The starting design is an antibody Fv set against a cytoplasmic protein from Archangium, possibly a single domain of it. It sits mainly on its heavy-chain CDR-H3 loop, flanked by CDR-H1 and two light-chain loops. Every structure and binding outcome here is a computational prediction, and none comes from an experiment.

Target: MFRRVRLNRMLGLGVVALAGLLTACGGELPQGGTAELASSAAALEAETARPKAMIVYSPKGKVSDDGFVNLGAPENLGGEVLEGNPQIFARIDYARGPVAAGLFKATKGKIRIHFPFTEHATILEGEVTLTDEAGNTHKYKAGDSYFIRQGQVILWEVKGKEVIKSFFNTVEAP

Starting design: VH: EVQLVESGGGLVQPGGSLRLSCAASGLPLSVFVLRWVRQAPGKGLEWVSLIEVDGTTYYADSVKGRFIISRHNSKNILYLQMNSLRAEDTAVYFCARQFLNYHAPVWGQGTAVTVSA VL: DIQLTQSPSFLSASVGDRVTITCRASQGVSNTLAWYQQKPGRAPKLLIYAASFLKSGVPSRFSGSGSGTVFTLTISSLQPEDFATYYCQQLYSNRKTFGQGTKLEIK

This is the structural model for those sequences.
């Protein structure tokens, strides 16, 4: 059982650690023109440190448990549990400002979710049944995608053991 | 219960240094955006520093060049190295974690720093 | 940096009153705004996140609304324990700035 492997996969942005290390090396920054130049160099190095490899989200086969963090009950992210004792997990592959992408897992149960973000997601494993405020109900299975706008209220129901989705979400610009 | 505990505050002379720690229990800090916030006596809340999940750091202008935020993932500790301390750095310092910016942030209880001769 | 300006900076009110505090941002922050209550000598307490989501355990007389640049915190019927200083914070940008605070005192 190798928890370090899961942590390493969660930090699959290994270039990030290099960029952070470079910026941490300067304990005392000179003031004036050299400080301005040093600040510009640090910003450029941070940009060049971004990952070069794409991340693949496939509904074919089993999604690895590596890198998932147990986030506990849905209330920890603002969900309301209606049935069961669902637990939530996430692997964040990218998060910057209003944007996030990665994996999300929820176990059996029914949750009311008031979406504070706009999200496109694809189911990778299992099934989830979503009901919107208009009363439309749809069962999503591996390979199915949804789009939910910021402000929508969704009933999220997992009847099987669990569901895993890939997601991209953003807080909409004002 | 409480997920974040700050320590390392105390009395220090101007020009001195101090390292604050924020120990987390339960969830790994590596998946959160982490920040330091301070409050001088009788004053409002002031954001001080932030470290992103990818390690990118940001600082308030008042501390840039003097303070260094960092984290140690395996120890599950967030740090704030404070150098060249000034009287205006006197405050209670709080750490906070944020999963995503539309989620509820979680705060520690604070540690007091006093900079005086 | 995104400046947050709270109005009023100071508010005097009686128990039972409906109180509204406004937070105005210098640029849009979508719904990524939090409200805190702080009593003297104590850590800030989160009341509202994502503009309108009530933190678990916070009394239902507290509510938040708004989006973009203008946000309000409302206390529908002021209680004695609600006299405190209130802060807004934007979580949209990396530099997570606070409003200057609104001190709510008993009339």
């Amino acid at each position: 059982m190798f928890r370090r492997v899961r942590l390493n996969r969660m930090l699959g942005l290994g270039v990030v650690a290099l960029a952070g290390l470079l910026t941490a090396c300067g304990g005392e920054l000179p003031q004036g023109g050299t400080a301005e130049l040093a600040s510009s160099a640090a910003a450029l190095e941070a940009e060049t440190a971004r990952p070069k490899a794409m991340i693949v989200y496939s509904p074919k086969g089993k999604v690895s448990d590596d890198g998932f963090v147990n986030l506990g009950a849905p209330e920890n992210l603002g969900g309301e549990v209606l049935e069961g004792n669902p637990q939530i997990f996430a692997r964040i592959d990218y998060a910057r400002g209003p944007v996030a992408a990665g994996l999300f897992k929820a176990t059996k149960g029914k949750i009311r979710i008031h979406f504070p973000f706009t999200e496109h997601a694809t189911i990778l494993e299992g099934e989830v049944t979503l009901t919107d405020e208009a009363g439309n109900t749809h069962k999503y299975k591996a390979g199915d995608s949804y789009f939910i706008r910021q402000g929508q209220v969704i009933l999220w129901e997992v009847k099987g053991k669990e569901v895993i989705k890939s997601f991209f979400n953003t807080v909409e610009a004002p | 219960e409480v997920q974040l505990v700050e320590s390392g505050g105390g009395l220090v002379q101007p020009g001195g240094s101090l390292r604050l720690s924020c120990a987390a229990s339960g969830l790994p800090l590596s998946v959160f955006v982490l920040r330091w916030v301070r409050q001088a006596p009788g004053k409002g809340l002031e954001w001080v520093s932030l470290i992103e999940v990818d390690g990118t750091t940001y600082y308030a202008d008042s501390v840039k060049g003097r303070f260094i935020i960092s984290r140690h993932n395996s120890k599950n500790i967030l740090y704030l190295q404070m150098n060249s301390l000034r009287a205006e750095d006197t405050a209670v310092y709080f750490c906070a974690r944020q999963f995503l910016n539309y989620h509820a942030p979680v705060w520690g209880q604070g540690t007091a720093v006093t900079v005086s001769a | 940096d995104i400046q947050l300006t709270q109005s009023p900076s100071f508010l005097s009110a009686s128990v039972g009153d409906r109180v509204t505090i406004t937070c105005r941002a210098s640029q849009g922050v979508s719904n990524t705004l939090a409200w805190y209550q702080q009593k003297p000598g104590r850590a800030p307490k989160l009341l509202i996140y994502a503009a309108s989501f009530l933190k678990s355990g916070v009394p239902s007389r507290f509510s938040g609304s708004g989006s973009g640049t203008v946000f309000t915190l409302t206390i529908s019927s002021l209680q004695p324990e609600d006299f405190a200083t209130y802060y807004c914070q934007q979580l949209y940008s990396n530099r997570k700035t606070f409003g200057q605070g609104t001190k709510l005192e008993i009339k």

H: and L: mark the binder's heavy and light chains, and residues without a prefix belong to the target. Numbering is sequential along each chain. The parent is the best design so far, on which each mutant is built.

In CDR-H3, H:Phe99 lies against Leu71, Leu77 and Ile92, H:Leu100 against Ala100, and H:His103 against Leu77. H:Asn101 hydrogen-bonds to the Gly97 backbone, while H:Tyr102 covers Phe117 and Val171 and hydrogen-bonds to Asn169. From CDR-H1, H:Leu27 meets Leu71, and H:Pro28 and H:Val31 meet Val69. On the light chain, L:Asn31 bonds to the Pro116 backbone, and L:Phe53 rests on His114 and Pro116.

L:V29I, in CDR-L1, leaves predicted affinity about the same. The valine has no lasting contact with the target, and the isoleucine only grazes Pro174 in a shifted pose. The extra carbon probably buries too little surface to matter. The parent stays.

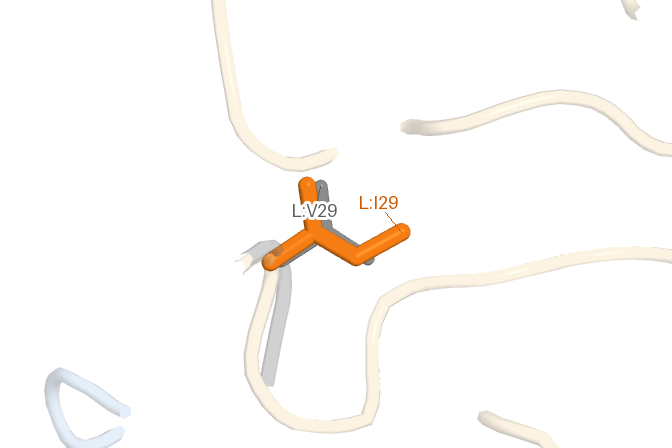
L:V29I with the old binder overlaid on the new pose, old side chain gray and new one orange; target residues, blue in close-ups, are too distant to appear here. Each close-up shows one of several predicted models, with close polar atoms joined by dashes; a bond that most other predictions lack is treated as absent in the text.

With H:Y102R, in CDR-H3, predicted affinity increases greatly. Arginine keeps the tyrosine's contacts with Phe117, Val171 and Asn169, adds packing against Pro98, Val99 and Pro116, and hydrogen-bonds to the Pro98 backbone. As the pose adjusts, H:His103 reaches Phe117, L:Ala50 reaches Pro116 and L:Tyr92 reaches Val171. A flexible side chain with hydrogen-bond donors may fit among these target loops better than a rigid ring. This mutant becomes the parent.

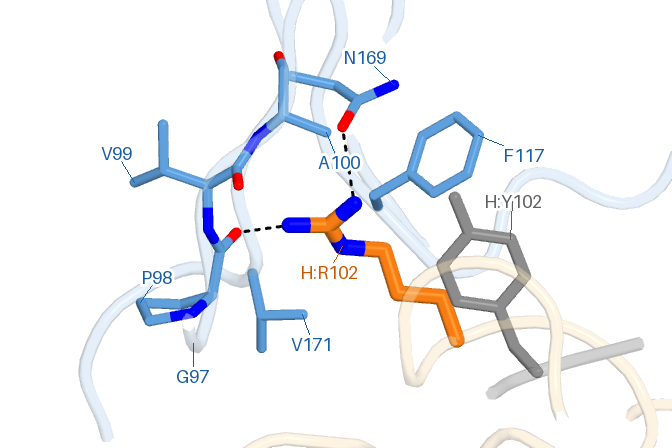
H:Y102R with target residues including Pro98, Val99, Phe117, Asn169 and Val171.

H:Y58K, in CDR-H2, is expected to hurt badly. Neither side chain holds a contact with the target, although the pose moves and L:Ala50 leaves Pro116. The contacts do little to explain so large a drop; perhaps the tyrosine supports the Fv's own structure. The change is dropped.

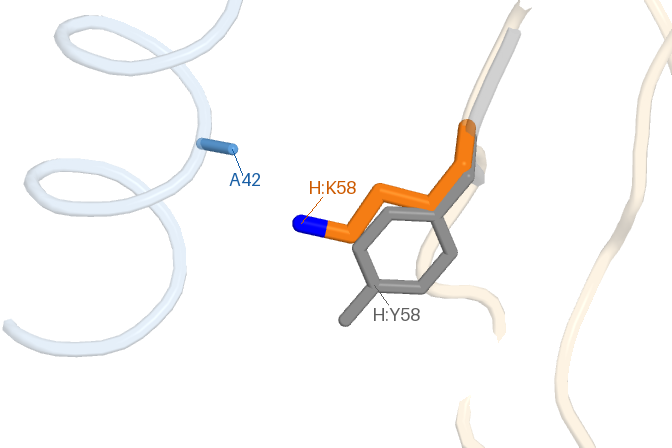
H:Y58K near target Ala42, with the old binder overlaid on the new pose.

H:H103N, in CDR-H3, is expected to make little difference. Histidine lies against Leu77 and Phe117, whereas asparagine hydrogen-bonds to the Leu77 backbone. The new bond may roughly offset the lost ring packing. The parent keeps its histidine.

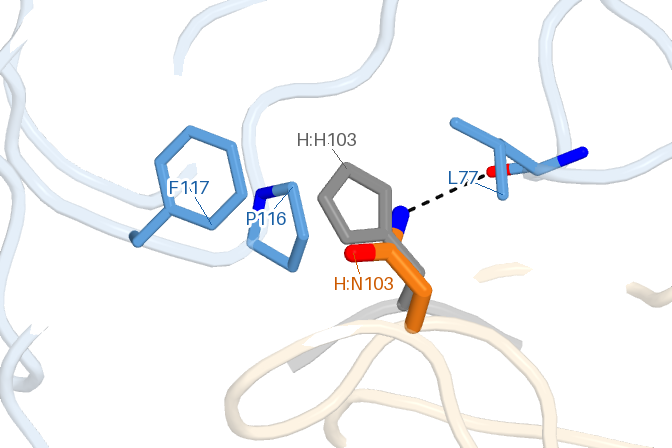
H:H103N with target Leu77, Pro116 and Phe117.

Predicted affinity holds about level with H:Q98S, also in CDR-H3. Neither glutamine nor serine engages the target consistently, so shortening this polar side chain has no direct contact to disturb. It is not carried forward.

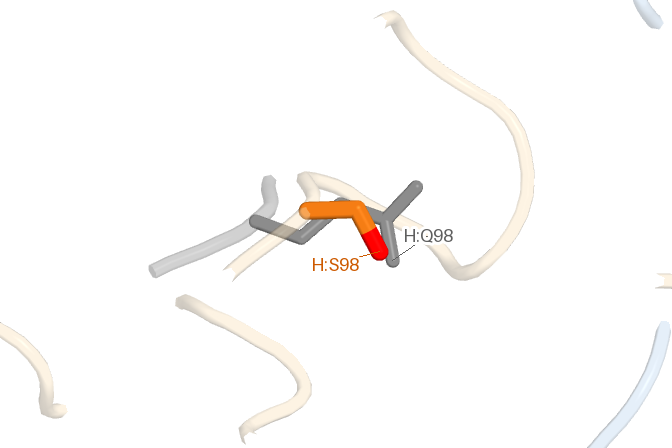
H:Q98S, with no target residue near enough to draw.

For L:S30T, in CDR-L1, predicted affinity decreases sharply. Serine hydrogen-bonds to Gln150 and the Glu172 backbone. Threonine makes neither bond and leans on Pro174, while L:Tyr92 loses Val171 and Pro174 and L:Ala50 loses Pro116. Threonine still has a hydroxyl, but its added methyl may keep that group from lining up with its partners. Serine stays.

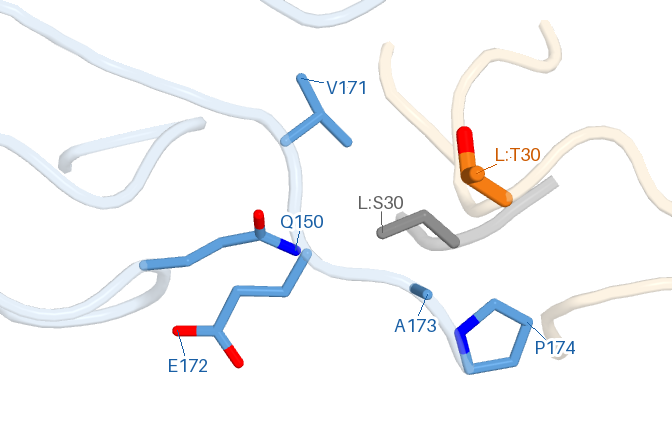
L:S30T with target Gln150, Val171, Glu172 and Pro174.

H:F99N, in CDR-H3, brings a large decrease in predicted affinity. Phenylalanine spans Leu71, Leu77 and Ile92, a hydrophobic patch formed by strands and a helix. Asparagine keeps only Leu77 and adds a hydrogen bond to the Asn76 backbone. The loop also loosens, with H:Leu100 leaving Ala100, H:Arg102 leaving Pro116 and H:His103 leaving Phe117. A small amide seems a poor substitute for a ring that anchors the loop on nonpolar surface. The parent is retained.

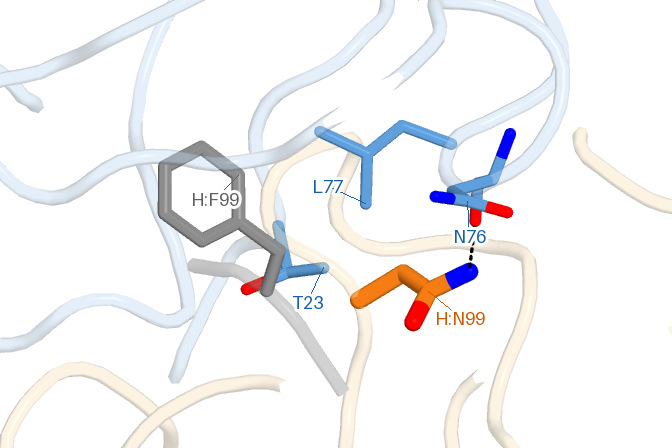
H:F99N with target Thr23, Asn76 and Leu77, the old binder overlaid on the new pose.

L:V29I and L:N31T together, both in CDR-L1, leave predicted affinity essentially unchanged. Position 29 brushes Pro174 with either side chain. L:Asn31 lies against Gln150 in this parent, and threonine hydrogen-bonds to it instead. Since L:V29I was neutral in an earlier parent, position 31 probably accepts either small polar residue. Neither change is kept.

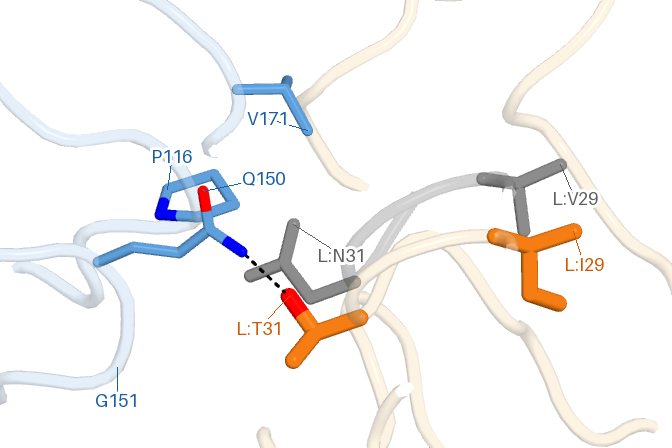
L:V29I and L:N31T with target Pro116, Gln150, Gly151 and Val171.

The CDR-H3 pair H:R102S and H:H103N is expected to help. Serine gives up the arginine's reach to Pro98, Val99, Phe117, Asn169 and Val171, but stays against Pro116 and hydrogen-bonds to its backbone. H:Asn103 again trades ring packing for a bond to the Leu77 backbone, and H:Val31 gains Ile92 as the Fv resettles. H:H103N alone was neutral on this parent, which points to the serine or to the two acting together. Short side chains that bond to the target's backbone may let the loop seat better despite touching less. Both changes enter the new parent.

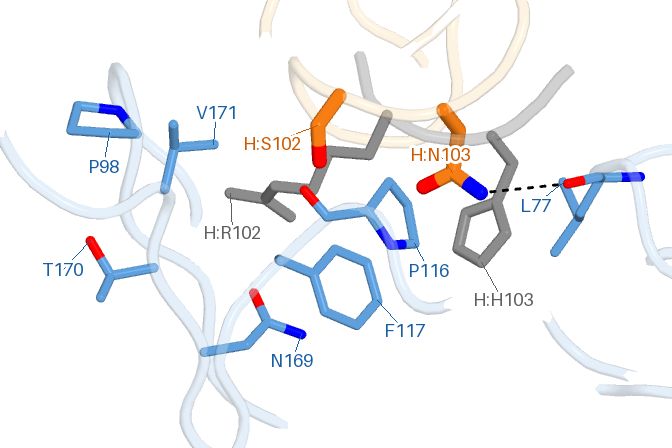
H:R102S and H:H103N with target residues including Leu77, Pro98, Pro116, Phe117 and Val171.

Combining H:S30L and H:V31L, in CDR-H1, is expected to hurt severely. H:Leu30 presses on Val69, which serine only skimmed, and H:Leu31 adds Ala90 to the valine's contacts with Val69 and Ile92. Elsewhere, H:Glu52 loses its bond to the Gly97 backbone, H:Val53 leaves Ala95 and H:Phe99 leaves Ala90. The added bulk may prop the neighboring loops away from the target, though the blame cannot be assigned to either leucine. Both are discarded.

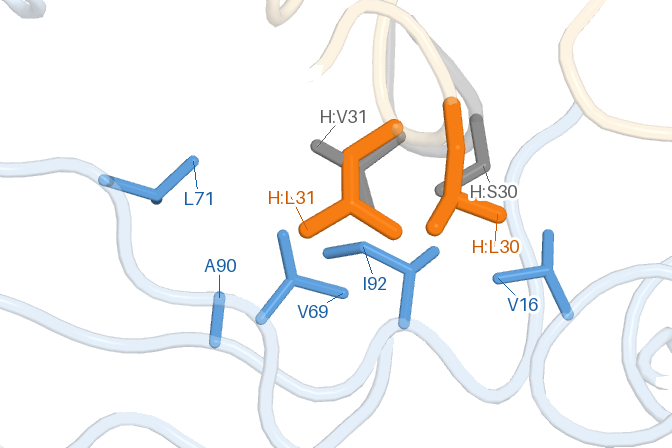
H:S30L and H:V31L with target residues including Val69, Leu71, Ala90 and Ile92.

H:V31T in CDR-H1 with L:F53G in CDR-L2 has no clear effect on predicted affinity. Threonine, shaped much like valine, keeps Val69 and Ile92. Glycine gives up the ring's packing on His114, Phe115, Pro116 and Gly151, but its backbone hydrogen-bonds to His114. H:Asn101 moves from Gly97 to Pro98 and H:Leu100 gains Ile92, while H:Ser102 loses its packing on Pro116 and L:Thr32 leaves Val171. Gains and losses may cancel, and the ring appears dispensable in this combination. The parent stands.

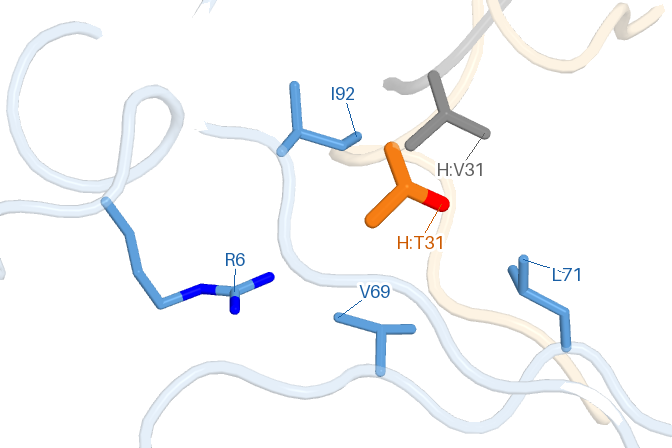
H:V31T with target Arg6, Val69, Leu71 and Ile92.

Predicted affinity decreases steeply with H:E52L in CDR-H2 plus L:A50V in CDR-L2. Glutamate lies along Arg96 and hydrogen-bonds to the Gly97 backbone, whereas leucine has no stable contact. L:Val50 rests on Pro116 as alanine did. H:Val31 also loses Ile92, H:Val53 loses Ala95, and L:Ser30 loses its bond to Gln150. Removing an acidic hydrogen-bond acceptor beside an arginine is a plausible cause, but crowding by the valine cannot be excluded. Neither change is adopted.

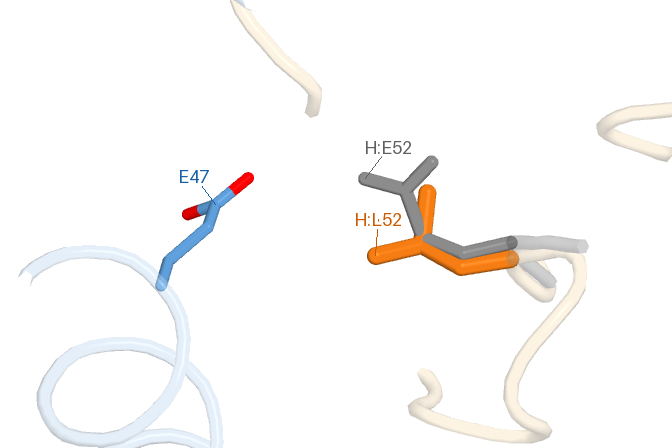
H:E52L near target Glu47, with the old binder overlaid on the new pose.

H:S102D in CDR-H3, paired with L:F53Y in CDR-L2, is expected to hurt. Aspartate loses the serine's bond to the Pro116 backbone and only grazes Pro116 and Phe117. Tyrosine keeps His114 and bonds to the Gly151 backbone, but no longer covers Phe115 or Pro116. H:Phe99 slips off Ala90 and Ile92, H:Leu100 picks up Ile92, and H:Asn101 switches from Gly97 to Pro98. A carboxylate cannot donate a hydrogen bond to proline's carbonyl, which may contribute, although the two changes are not separated. The parent remains.

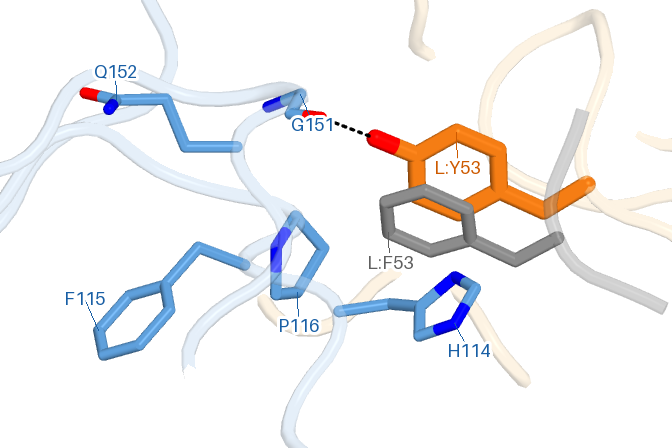
L:F53Y with target His114, Phe115, Pro116, Gly151 and Gln152.

With H:F99Y in CDR-H3 and L:S30A in CDR-L1, predicted affinity decreases. Tyrosine keeps Leu77, Ala90 and Ile92 but loses Leu71. Alanine cannot make the serine's bonds to Gln150 and Glu172, and just skims Val171, Glu172 and Pro174. L:Tyr92 leaves Val171, while H:Val53 gains Ile92. Either the hydroxyl added at a hydrophobic patch or the one removed from a polar site could be responsible. Both changes are set aside.

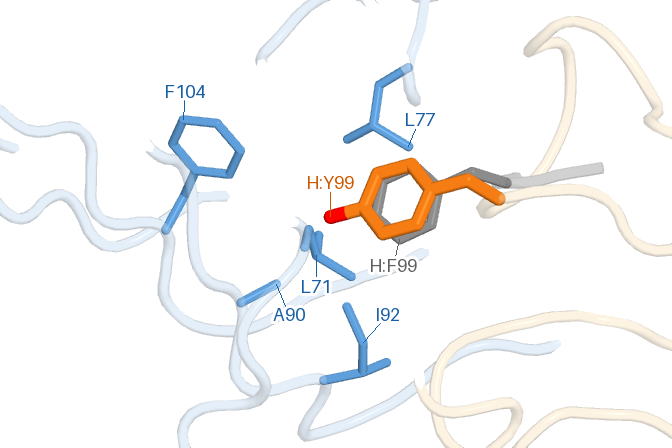
H:F99Y with target Leu71, Leu77, Ala90, Ile92 and Phe104.

H:P28V in CDR-H1 together with H:S102Y in CDR-H3 is expected to hurt a great deal. Valine meets Val69 just as proline does. Tyrosine lies against Pro116 and Phe117 without the serine's backbone bond. The earlier gain on replacing tyrosine here makes it a likely culprit, but losing proline's restraint on CDR-H1 may also count. The parent is unchanged.

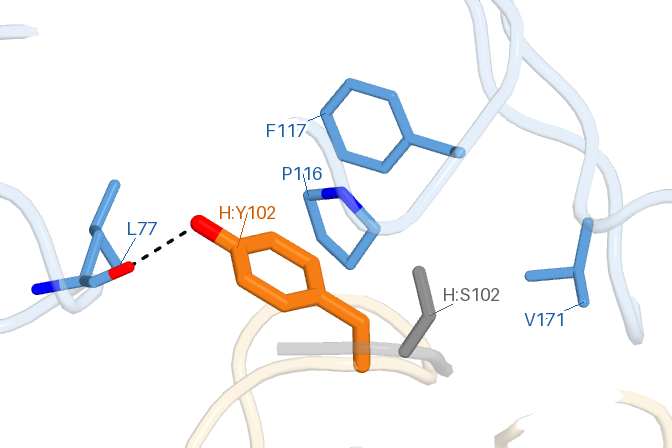
H:S102Y with target Leu77, Pro116, Phe117 and Val171.

H:S102I alone, in CDR-H3, decreases predicted affinity. Isoleucine touches Pro116 and Val171 but has no side-chain donor for the Pro116 backbone. L:Tyr49 also loses a bond to the Gly78 backbone, and L:Tyr92 leaves Val171. Across the variants here, those that bond to a proline backbone, arginine and serine, fare best, suggesting that this matters more than hydrophobic bulk. Serine is retained.

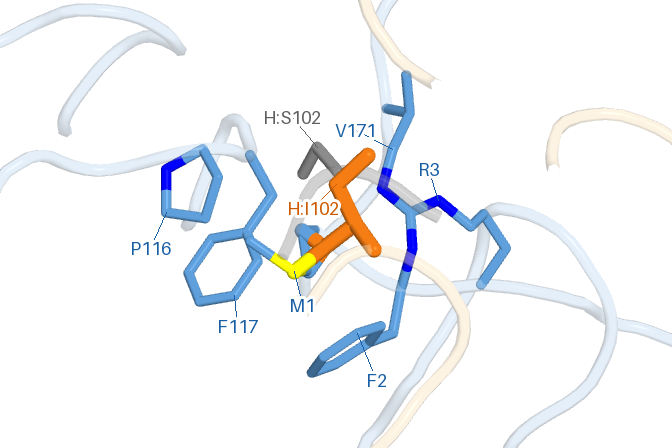
H:S102I with target residues including Pro116, Phe117 and Val171.

L:R95P, in CDR-L3, is expected to help. Neither residue has a persistent target contact, so the effect is presumably indirect. In the new pose, H:Leu100 gains Ile92 as H:Phe99 leaves Ala90 and Ile92, and H:Asn101 exchanges its Gly97 bond for packing and a backbone bond at Pro98. Similar shifts appear in neutral and unfavorable mutants, so they do not explain the gain by themselves. Proline may stiffen CDR-L3 in a useful shape. The change is kept.

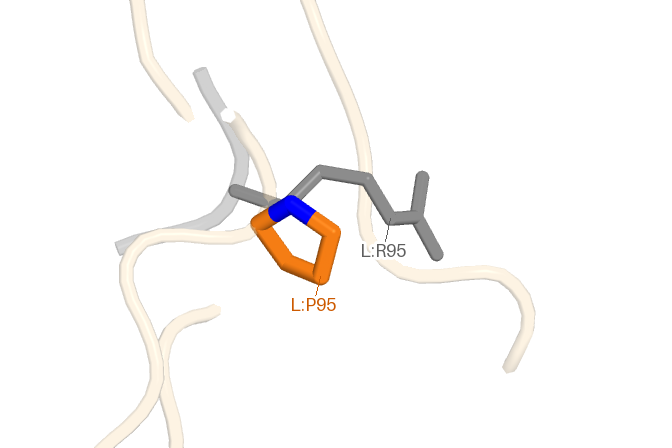
L:R95P with the old binder overlaid on the new pose and no target residue near enough to draw.

This mutant is the best design overall. It differs from the start by H:Y102S, H:H103N and L:R95P, its predicted affinity is much higher, and its interface is modelled with confidence.

Final design: VH: EVQLVESGGGLVQPGGSLRLSCAASGLPLSVFVLRWVRQAPGKGLEWVSLIEVDGTTYYADSVKGRFIISRHNSKNILYLQMNSLRAEDTAVYFCARQFLNSNAPVWGQGTAVTVSA VL: DIQLTQSPSFLSASVGDRVTITCRASQGVSNTLAWYQQKPGRAPKLLIYAASFLKSGVPSRFSGSGSGTVFTLTISSLQPEDFATYYCQQLYSNPKTFGQGTKLEIK

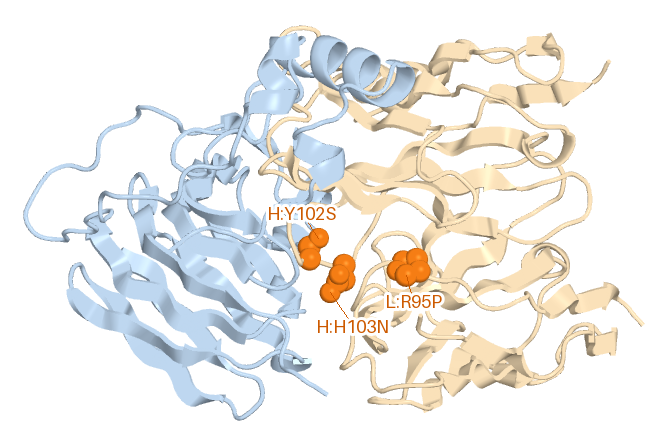
The whole final complex, target pale blue and binder pale orange, with side chains that differ from the start as orange spheres.

The predictions favor closely fitted nonpolar side chains over the target's Val69, Leu71, Leu77, Ile92 and Ala100. Phenylalanine at H:99 and leucine at H:100 cover much of this surface, with H:Leu27, H:Pro28 and a valine-sized residue at H:31 alongside. Around Arg96, the favored design is acidic and polar: H:Glu52 lies along the arginine and bonds to the Gly97 backbone, H:Asp54 forms a salt bridge with it, and H:Thr56 adds a hydrogen bond.

Along the target's loops, the predictions favor compact hydrogen-bonding residues. H:Asn101 bonds to the Pro98 backbone and Asn169, L:Ser30 to Gln150 and the Glu172 backbone, and L:Asn31 to the Pro116 backbone. Serine at H:102 with asparagine at H:103 is the best pairing tried, although neither is a main contact in the final pose. L:Ala50 and the apparently replaceable L:Phe53 cover Pro116, and L:Tyr92 covers Val171 and Pro174. Away from direct contact, tyrosine at H:58 and proline at L:95 are preferred.

The predictions argue against a small polar residue at H:99, threonine at L:30, lysine at H:58, and tyrosine or isoleucine at H:102. With less certainty, since these come only in pairs, they also disfavor leucines at H:30 and H:31, loss of the glutamate at H:52, and aspartate at H:102.